The surface patch we want to cover poses a mixed chemical problem. Several arginines and a lysine give it positive charge, yet between them lie a tyrosine, a tryptophan, a leucine and prolines, which offer greasy or aromatic surface. A binder has to answer both kinds of chemistry at once, and neighboring side chains must not spoil each other's contacts. The target is a PUA domain-containing protein from Thermococci; PUA domains are best known as RNA-binding modules. The binder is a minibinder of 67 residues.

Target sequence: MFRMELKIKHPLSKKDVKEIIAQLSQMFGEEIARKMLNKKDEVKVAEFDKTTEIILVNDKPMFIRRKDLIFPLVIALYNLSDEEDLRKWPRRVVVDEGAVPHILNGADVMAPGIVDADEGIKEGDFVFVVEEKYGRPLAIGIALMSGKVMKEKNRGKAVKVIHHARDKIWEVTAR

Starting binder sequence: MFEGLSKKEKKEIKDAIMFIELDLHMLYNKYKKRAERSGGYERRRAEAIAEAISDILDVLDDILAEL

Predicted starting complex, target first:
């Protein structure tokens, strides 16, 4: 089986790197942002498709970029989960075991499957999805309701999934 | 290979394989990290183990495609 390879387009300027760090710090706080990107890191851009770029930090895929918005890739969250309990991080959405196969097949996250969420999440925020048992990352997406509503509501679509484990982005970034 | 199985049985197998792949990918990442922290023989051994896990994941992907 042939795996597609990412083609590097160009490095990012120090100014661009500082802006990414600022976005990560706003989303996760400075301590967590430093686990993902530091000012001295070598940062490069690869094109995935017309709307999606992959950001590499020291030659490792780390972020998805769409327009001016940046968020960690599922593989980056996987690598961080060795030493971090992502179920306690800002922007988390925690799902039950029953939701896992659906999300890995590309389904959006439905509210009944949610067992915990960061109450600071606002509609429109980038969020990441982990499963409750081991904290394994499954997906990233856009919140369709606030984190408080996610914890209370028992029906409706809660997260629009944009990238998940086993998708085409995963295929080019995870191995 | 799976023609004798019901729709429900195929789904159960598919779900089980997907859970196994998640665990194997965690193991793959651990050996990739071990390689990065090692030199010489230890690095090459960790790289070979990660590559073998990657090959197993490819086989499981092929099985999933048949389900």

Everything below, structures and outcomes alike, is computed from modelled interfaces; nothing has been measured at the bench.

The binder meets the target mostly through its helix 1, with helix 2 adding contacts near one edge. On helix 1, D15 and F19 rest against the target's P101, L22 sits against Y78 and L104, E21 pairs with R166, D23 pairs with R136, and E36 pairs with K60. On helix 2, D58 and D61 both form salt bridges with R175. Each variant changes one or two binder residues in the baseline, meaning the best design so far. It replaces the baseline only if it ranks higher.

The first variant is D23G/D58E. It ranks far lower than the baseline, which stays as it is. D23, on helix 1, holds the target's R136 by a salt bridge, and D58, on helix 2, does the same with R3 and R175. The model finds no dependable placement for the variant, so there are no new contacts to compare. Glycine has no side chain to offer R136, which may be part of the trouble, but the two changes come together and neither can be blamed alone.

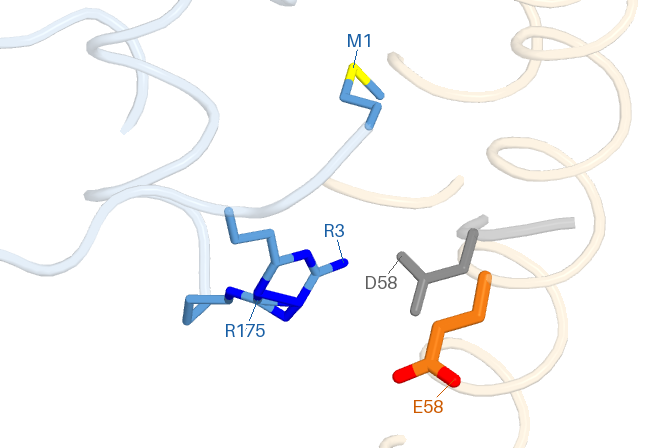
Close-up of D58E, with the old side chain in gray, the new one in orange and the target's M1, R3 and R175 in blue. Here and below, any dashes link polar atoms that lie close in one sampled model; the text counts only contacts that most of the models share.

Next comes K14Y/D15F, two neighbors on helix 1. This variant is much less likely to bind, by the model, and the baseline is kept. Before the change, K14 only grazes the target's N105, while D15 lies against P101. Afterwards the predicted complex is too uncertain to read. Two polar, charged residues have become large aromatic ones, which may not suit this edge, though the pair cannot be separated.

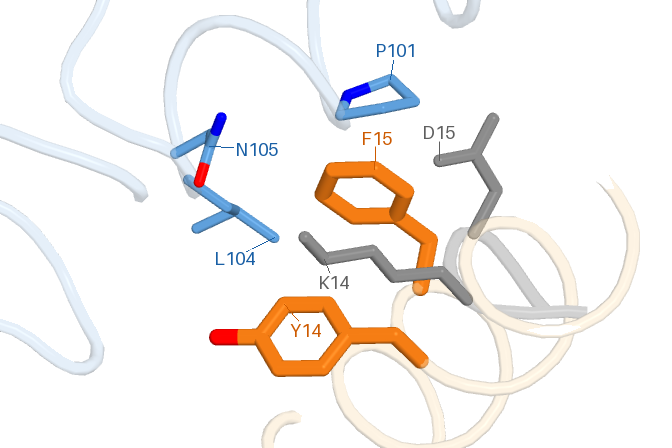
Close-up of D15F and K14Y near the target's P101, L104 and N105.

The next variant is E21T, a single change in the middle of helix 1. It ranks lower, by a plain margin, and is not carried forward. In the baseline, E21 forms a salt bridge with the target's R166. Threonine is shorter and uncharged, so it cannot replace that salt bridge, and this is a plausible reason for the drop. The variant's own pose is not trustworthy enough to show what T21 does instead.

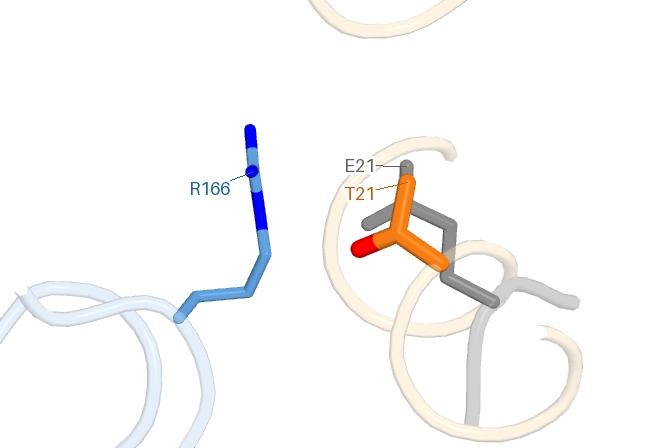
Close-up of E21T beside the target's R166.

At the neighboring position, the variant is L22H. It is expected to hurt binding badly, so the baseline stands. L22 packs against the target's Y78 and L104, a greasy contact near the center of helix 1's footprint. Histidine is more polar than leucine and probably fits such a contact less well. Again, the model cannot settle where the changed binder sits.

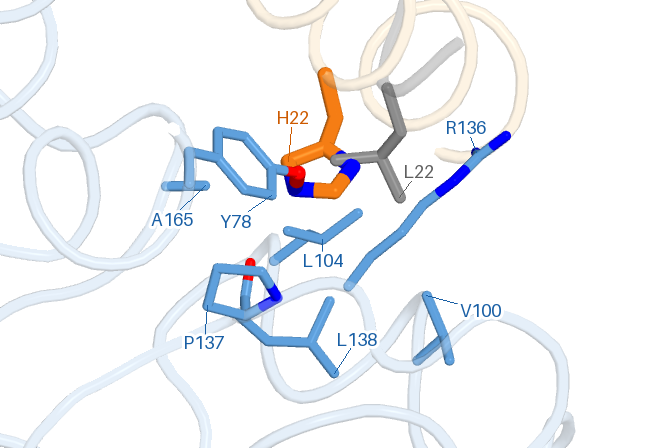
Close-up of L22H among the target's Y78, V100, L104, R136, P137, L138 and A165.

Now take H25Y/N29E, two changes one helical turn apart on helix 1. The variant is plainly more likely to bind, by the model, and becomes the new baseline. H25 packs on the target's W170 and R175; Y25 keeps both, adds Y78, and hydrogen-bonds to W170 and R175. N29 hydrogen-bonds to N79; E29 keeps that bond and also packs on I75, Y78 and N79. The larger aromatic ring and the longer acidic side chain both reach more of the target, which fits the gain, but how much each contributes is not resolved.

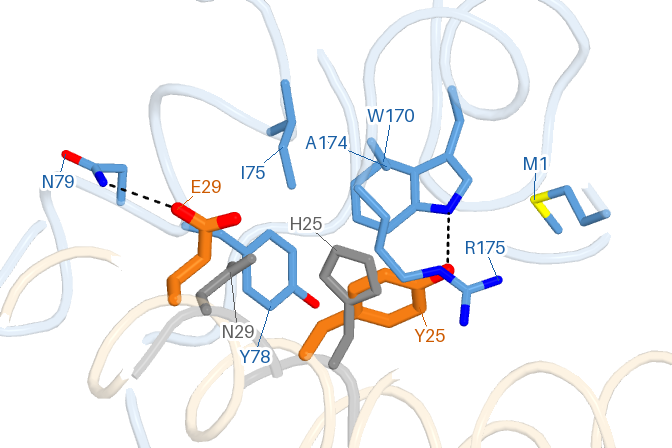
Close-up of H25Y and N29E with the target's M1, I75, Y78, N79, W170, A174 and R175.

Working from that design, the next variant is F19D, which swaps an aromatic residue on helix 1 for an acid. It ranks higher, and the baseline now carries D19. F19 had packed on the target's V100 and P101, and those contacts go. In exchange, D19 forms a salt bridge with R136, and its backbone hydrogen-bonds to the same arginine. A negative charge facing a positive one is the likely benefit here, enough in the model to outweigh the lost greasy contact.

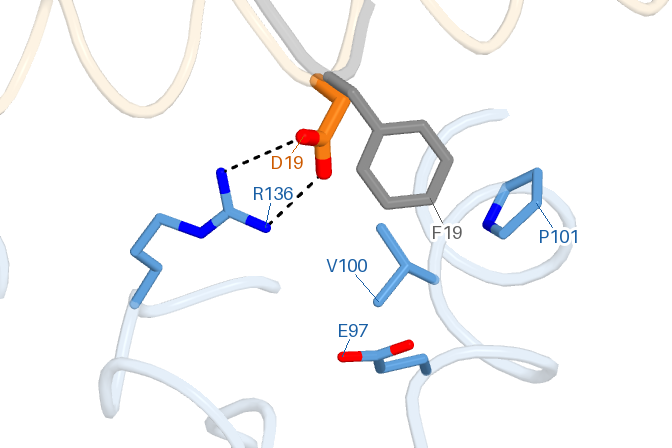
Close-up of F19D near the target's E97, V100, P101 and R136.

On helix 2, the variant is L57I. It ranks about level with the baseline, so it is not adopted. L57 packs on the target's R175, and I57 does the same. Leucine and isoleucine are similar in size and equally greasy, so a near-tie is unsurprising.

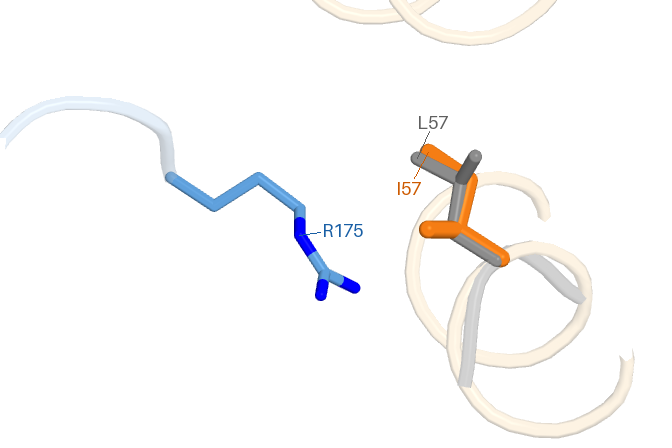
Close-up of L57I against the target's R175.

Back on helix 1, the variant is M18F. It is expected to hurt, to a plain degree, and M18 stays. Methionine packs on the target's L104 and R166, and phenylalanine packs on the same two residues. The listed contacts therefore do not explain the drop. The lesson is a modest one: keeping the same partners does not guarantee an equal interface.

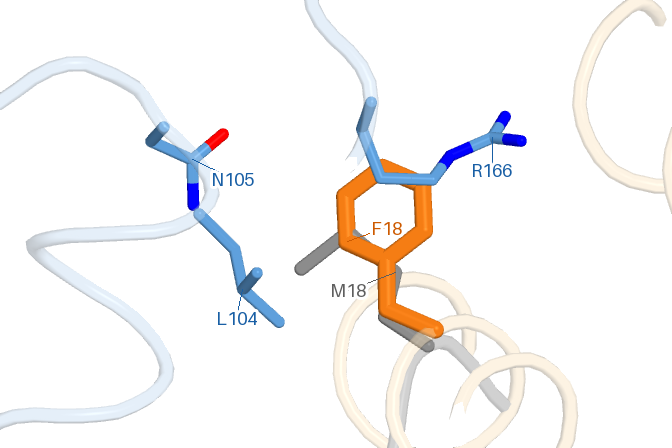
Close-up of M18F near the target's L104, N105 and R166.

Further along helix 1, the variant is E36K, a full reversal of charge. It ranks lower, again plainly, and the baseline keeps E36. The glutamate packs on the target's K60 and forms a salt bridge with it. The new lysine loses K60 altogether and only brushes N58. Two positive side chains repel each other, which probably accounts for the loss.

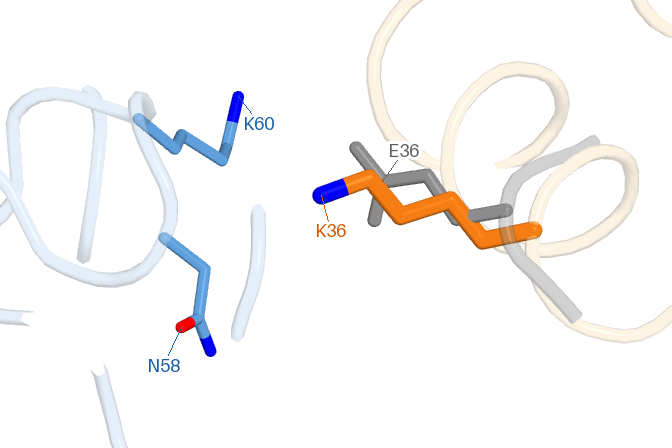
Close-up of E36K with the target's N58 and K60.

Position 22 returns with a different residue, in the variant L22Y. It is far less likely to bind, by the model, and L22 remains. In this baseline, leucine packs on the target's Y78, L104 and R136. Tyrosine is aromatic, yet it is also bulkier and carries a hydroxyl, and the spot may have no room for it. That remains a guess, because the variant gives no reliable complex of its own.

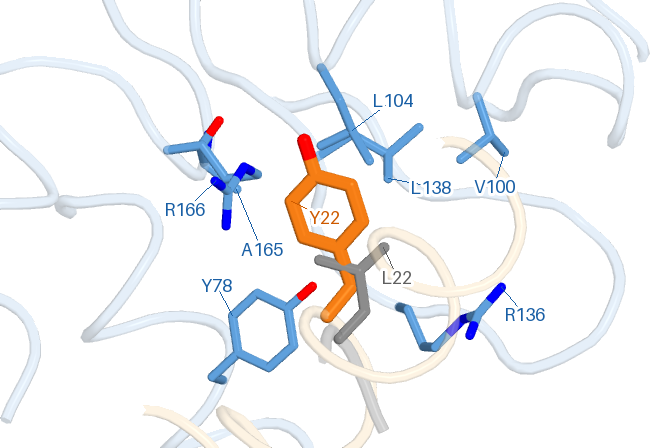
Close-up of L22Y, with the variant laid onto the earlier design's pose, near the target's Y78, V100, L104, R136, L138, A165 and R166.

E21T comes up again, now in a baseline that already carries Y25, E29 and D19. This time the variant ranks higher, and T21 is carried forward. The salt bridge from E21 to the target's R166 is gone, but T21 hydrogen-bonds to R166 and packs on it. Y25 also gains packing on R166. There are costs: M18 loses L104, L22 loses R136, and Y25 loses Y78. The same change has now gone both ways, so its value seems to depend on the surrounding residues; which of them matters is not shown.

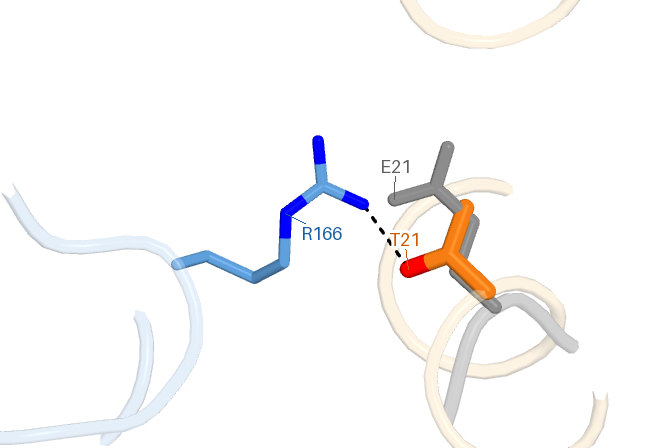
Close-up of E21T with the target's R166.

Position 23 is revisited with the variant D23S. It is expected to help, and S23 joins the baseline. D23 forms a salt bridge with the target's R136, while S23 makes a hydrogen bond to it instead. L22 gains packing on R136 and R166, and Y25 regains Y78, while K33 loses its packing on N79. Since D19 already pairs with R136, a second acid there may be dispensable, and a small polar residue may be enough.

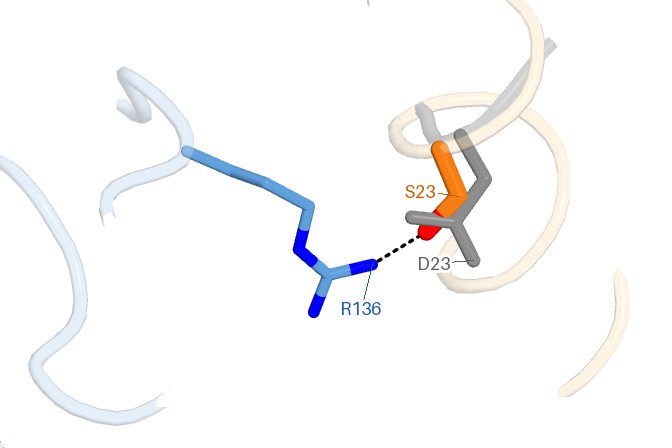
Close-up of D23S beside the target's R136.

The next variant is L22Y/D61E, one change on each helix. It ranks far lower, and neither change is kept. L22 now packs on the target's Y78, L104, R136 and R166, and D61 forms salt bridges with R166 and R175. The variant has no pose clear enough to interpret. L22Y alone did comparable harm earlier, so it could account for this result as well, which leaves the effect of D61E unknown.

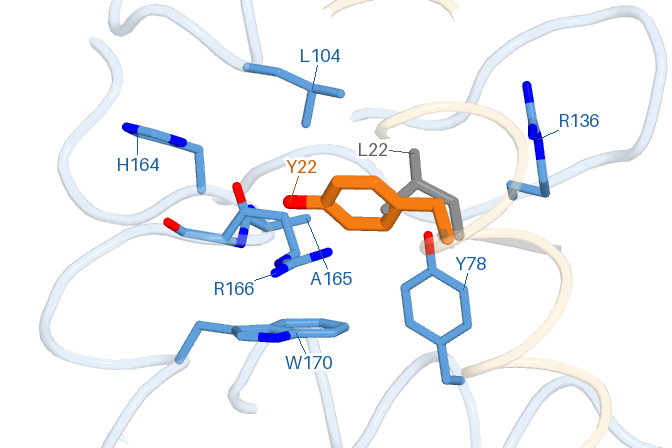
Close-up of L22Y, with the variant laid onto the earlier design's pose, near the target's Y78, L104, R136, H164, A165, R166 and W170.

L57I is also tried in the current baseline. It again makes no clear difference, and L57 stays. Either residue packs on the target's R175. L22 loses its contact with Y78 in this model, but the ranking barely moves.

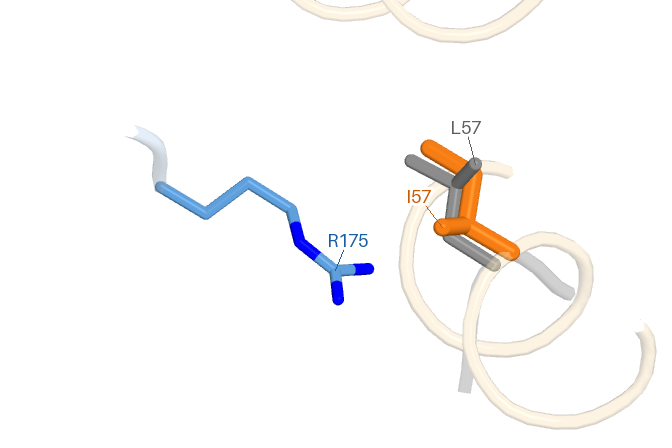
Close-up of L57I against the target's R175.

The next variant is K11T/K33S, both on helix 1. It ranks about the same as the baseline, which is left unchanged. K11 scarcely meets the target's N105, and T11 makes no lasting contact. K33 hydrogen-bonds to the backbone of N79 and packs on D82, whereas S33 only grazes those two residues. The shorter serine reaches less, yet the prediction hardly changes, so K33 may contribute little, unless the two changes offset each other.

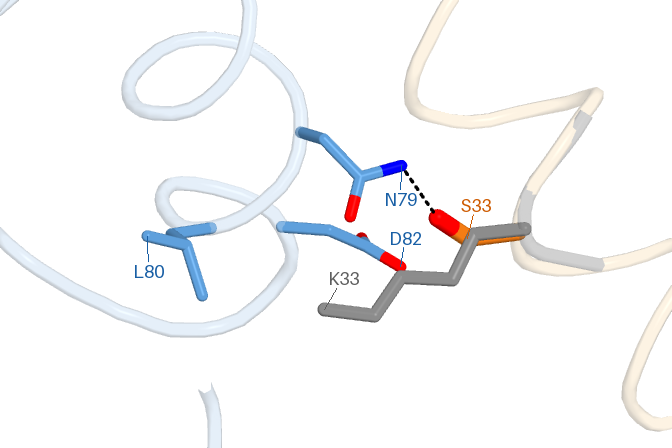
Close-up of K33S near the target's N79, L80 and D82.

The overall best design is therefore the one carrying F19D, E21T, D23S, H25Y and N29E. It ranks far higher than the starting binder, and its modelled interface is a confident one.

Final binder sequence: MFEGLSKKEKKEIKDAIMDITLSLYMLYEKYKKRAERSGGYERRRAEAIAEAISDILDVLDDILAEL

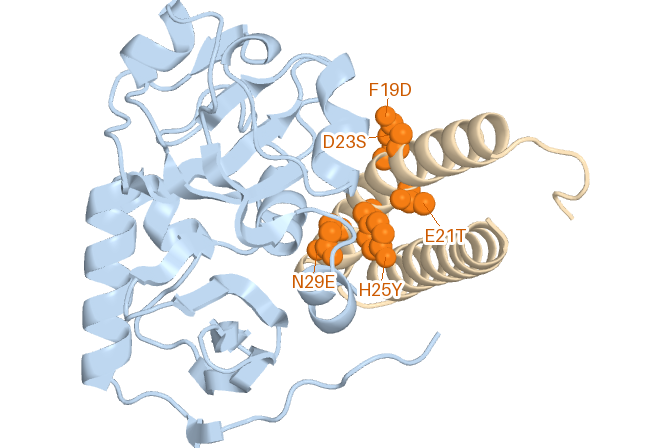
The whole final complex, with the target in pale blue, the binder in pale orange and the side chains that differ from the start as orange spheres.

What does this target want from a binder? The predictions favor a greasy center on helix 1 surrounded by polar and acidic side chains that answer the target's positive charges. Position 22 is the clearest case: it wants leucine, which touches Y78, L104, R136 and R166, and both histidine and tyrosine do great harm there. Position 18 prefers methionine to phenylalanine, for reasons the contacts do not reveal.

Around that center, an acid is favored at 19, facing R136, and at 36, facing K60, where a lysine is best avoided. With D19 present, serine serves well at 23. Threonine at 21 suits R166 in the later design but not in the original one, so it should be judged in context. Tyrosine at 25 and glutamate at 29 are favored as a pair, reaching Y78, N79, W170 and R175 between them.

On helix 2, position 57 accepts leucine or isoleucine against R175. The acids at 58 and 61 also face arginine there, and keeping them is the cautious choice, although their replacements were only tried alongside other changes. The same caution covers aromatic residues at 14 and 15. The broader habit to take away is to match charge with opposite charge, protect the greasy center, and test a change again once its neighbors have changed.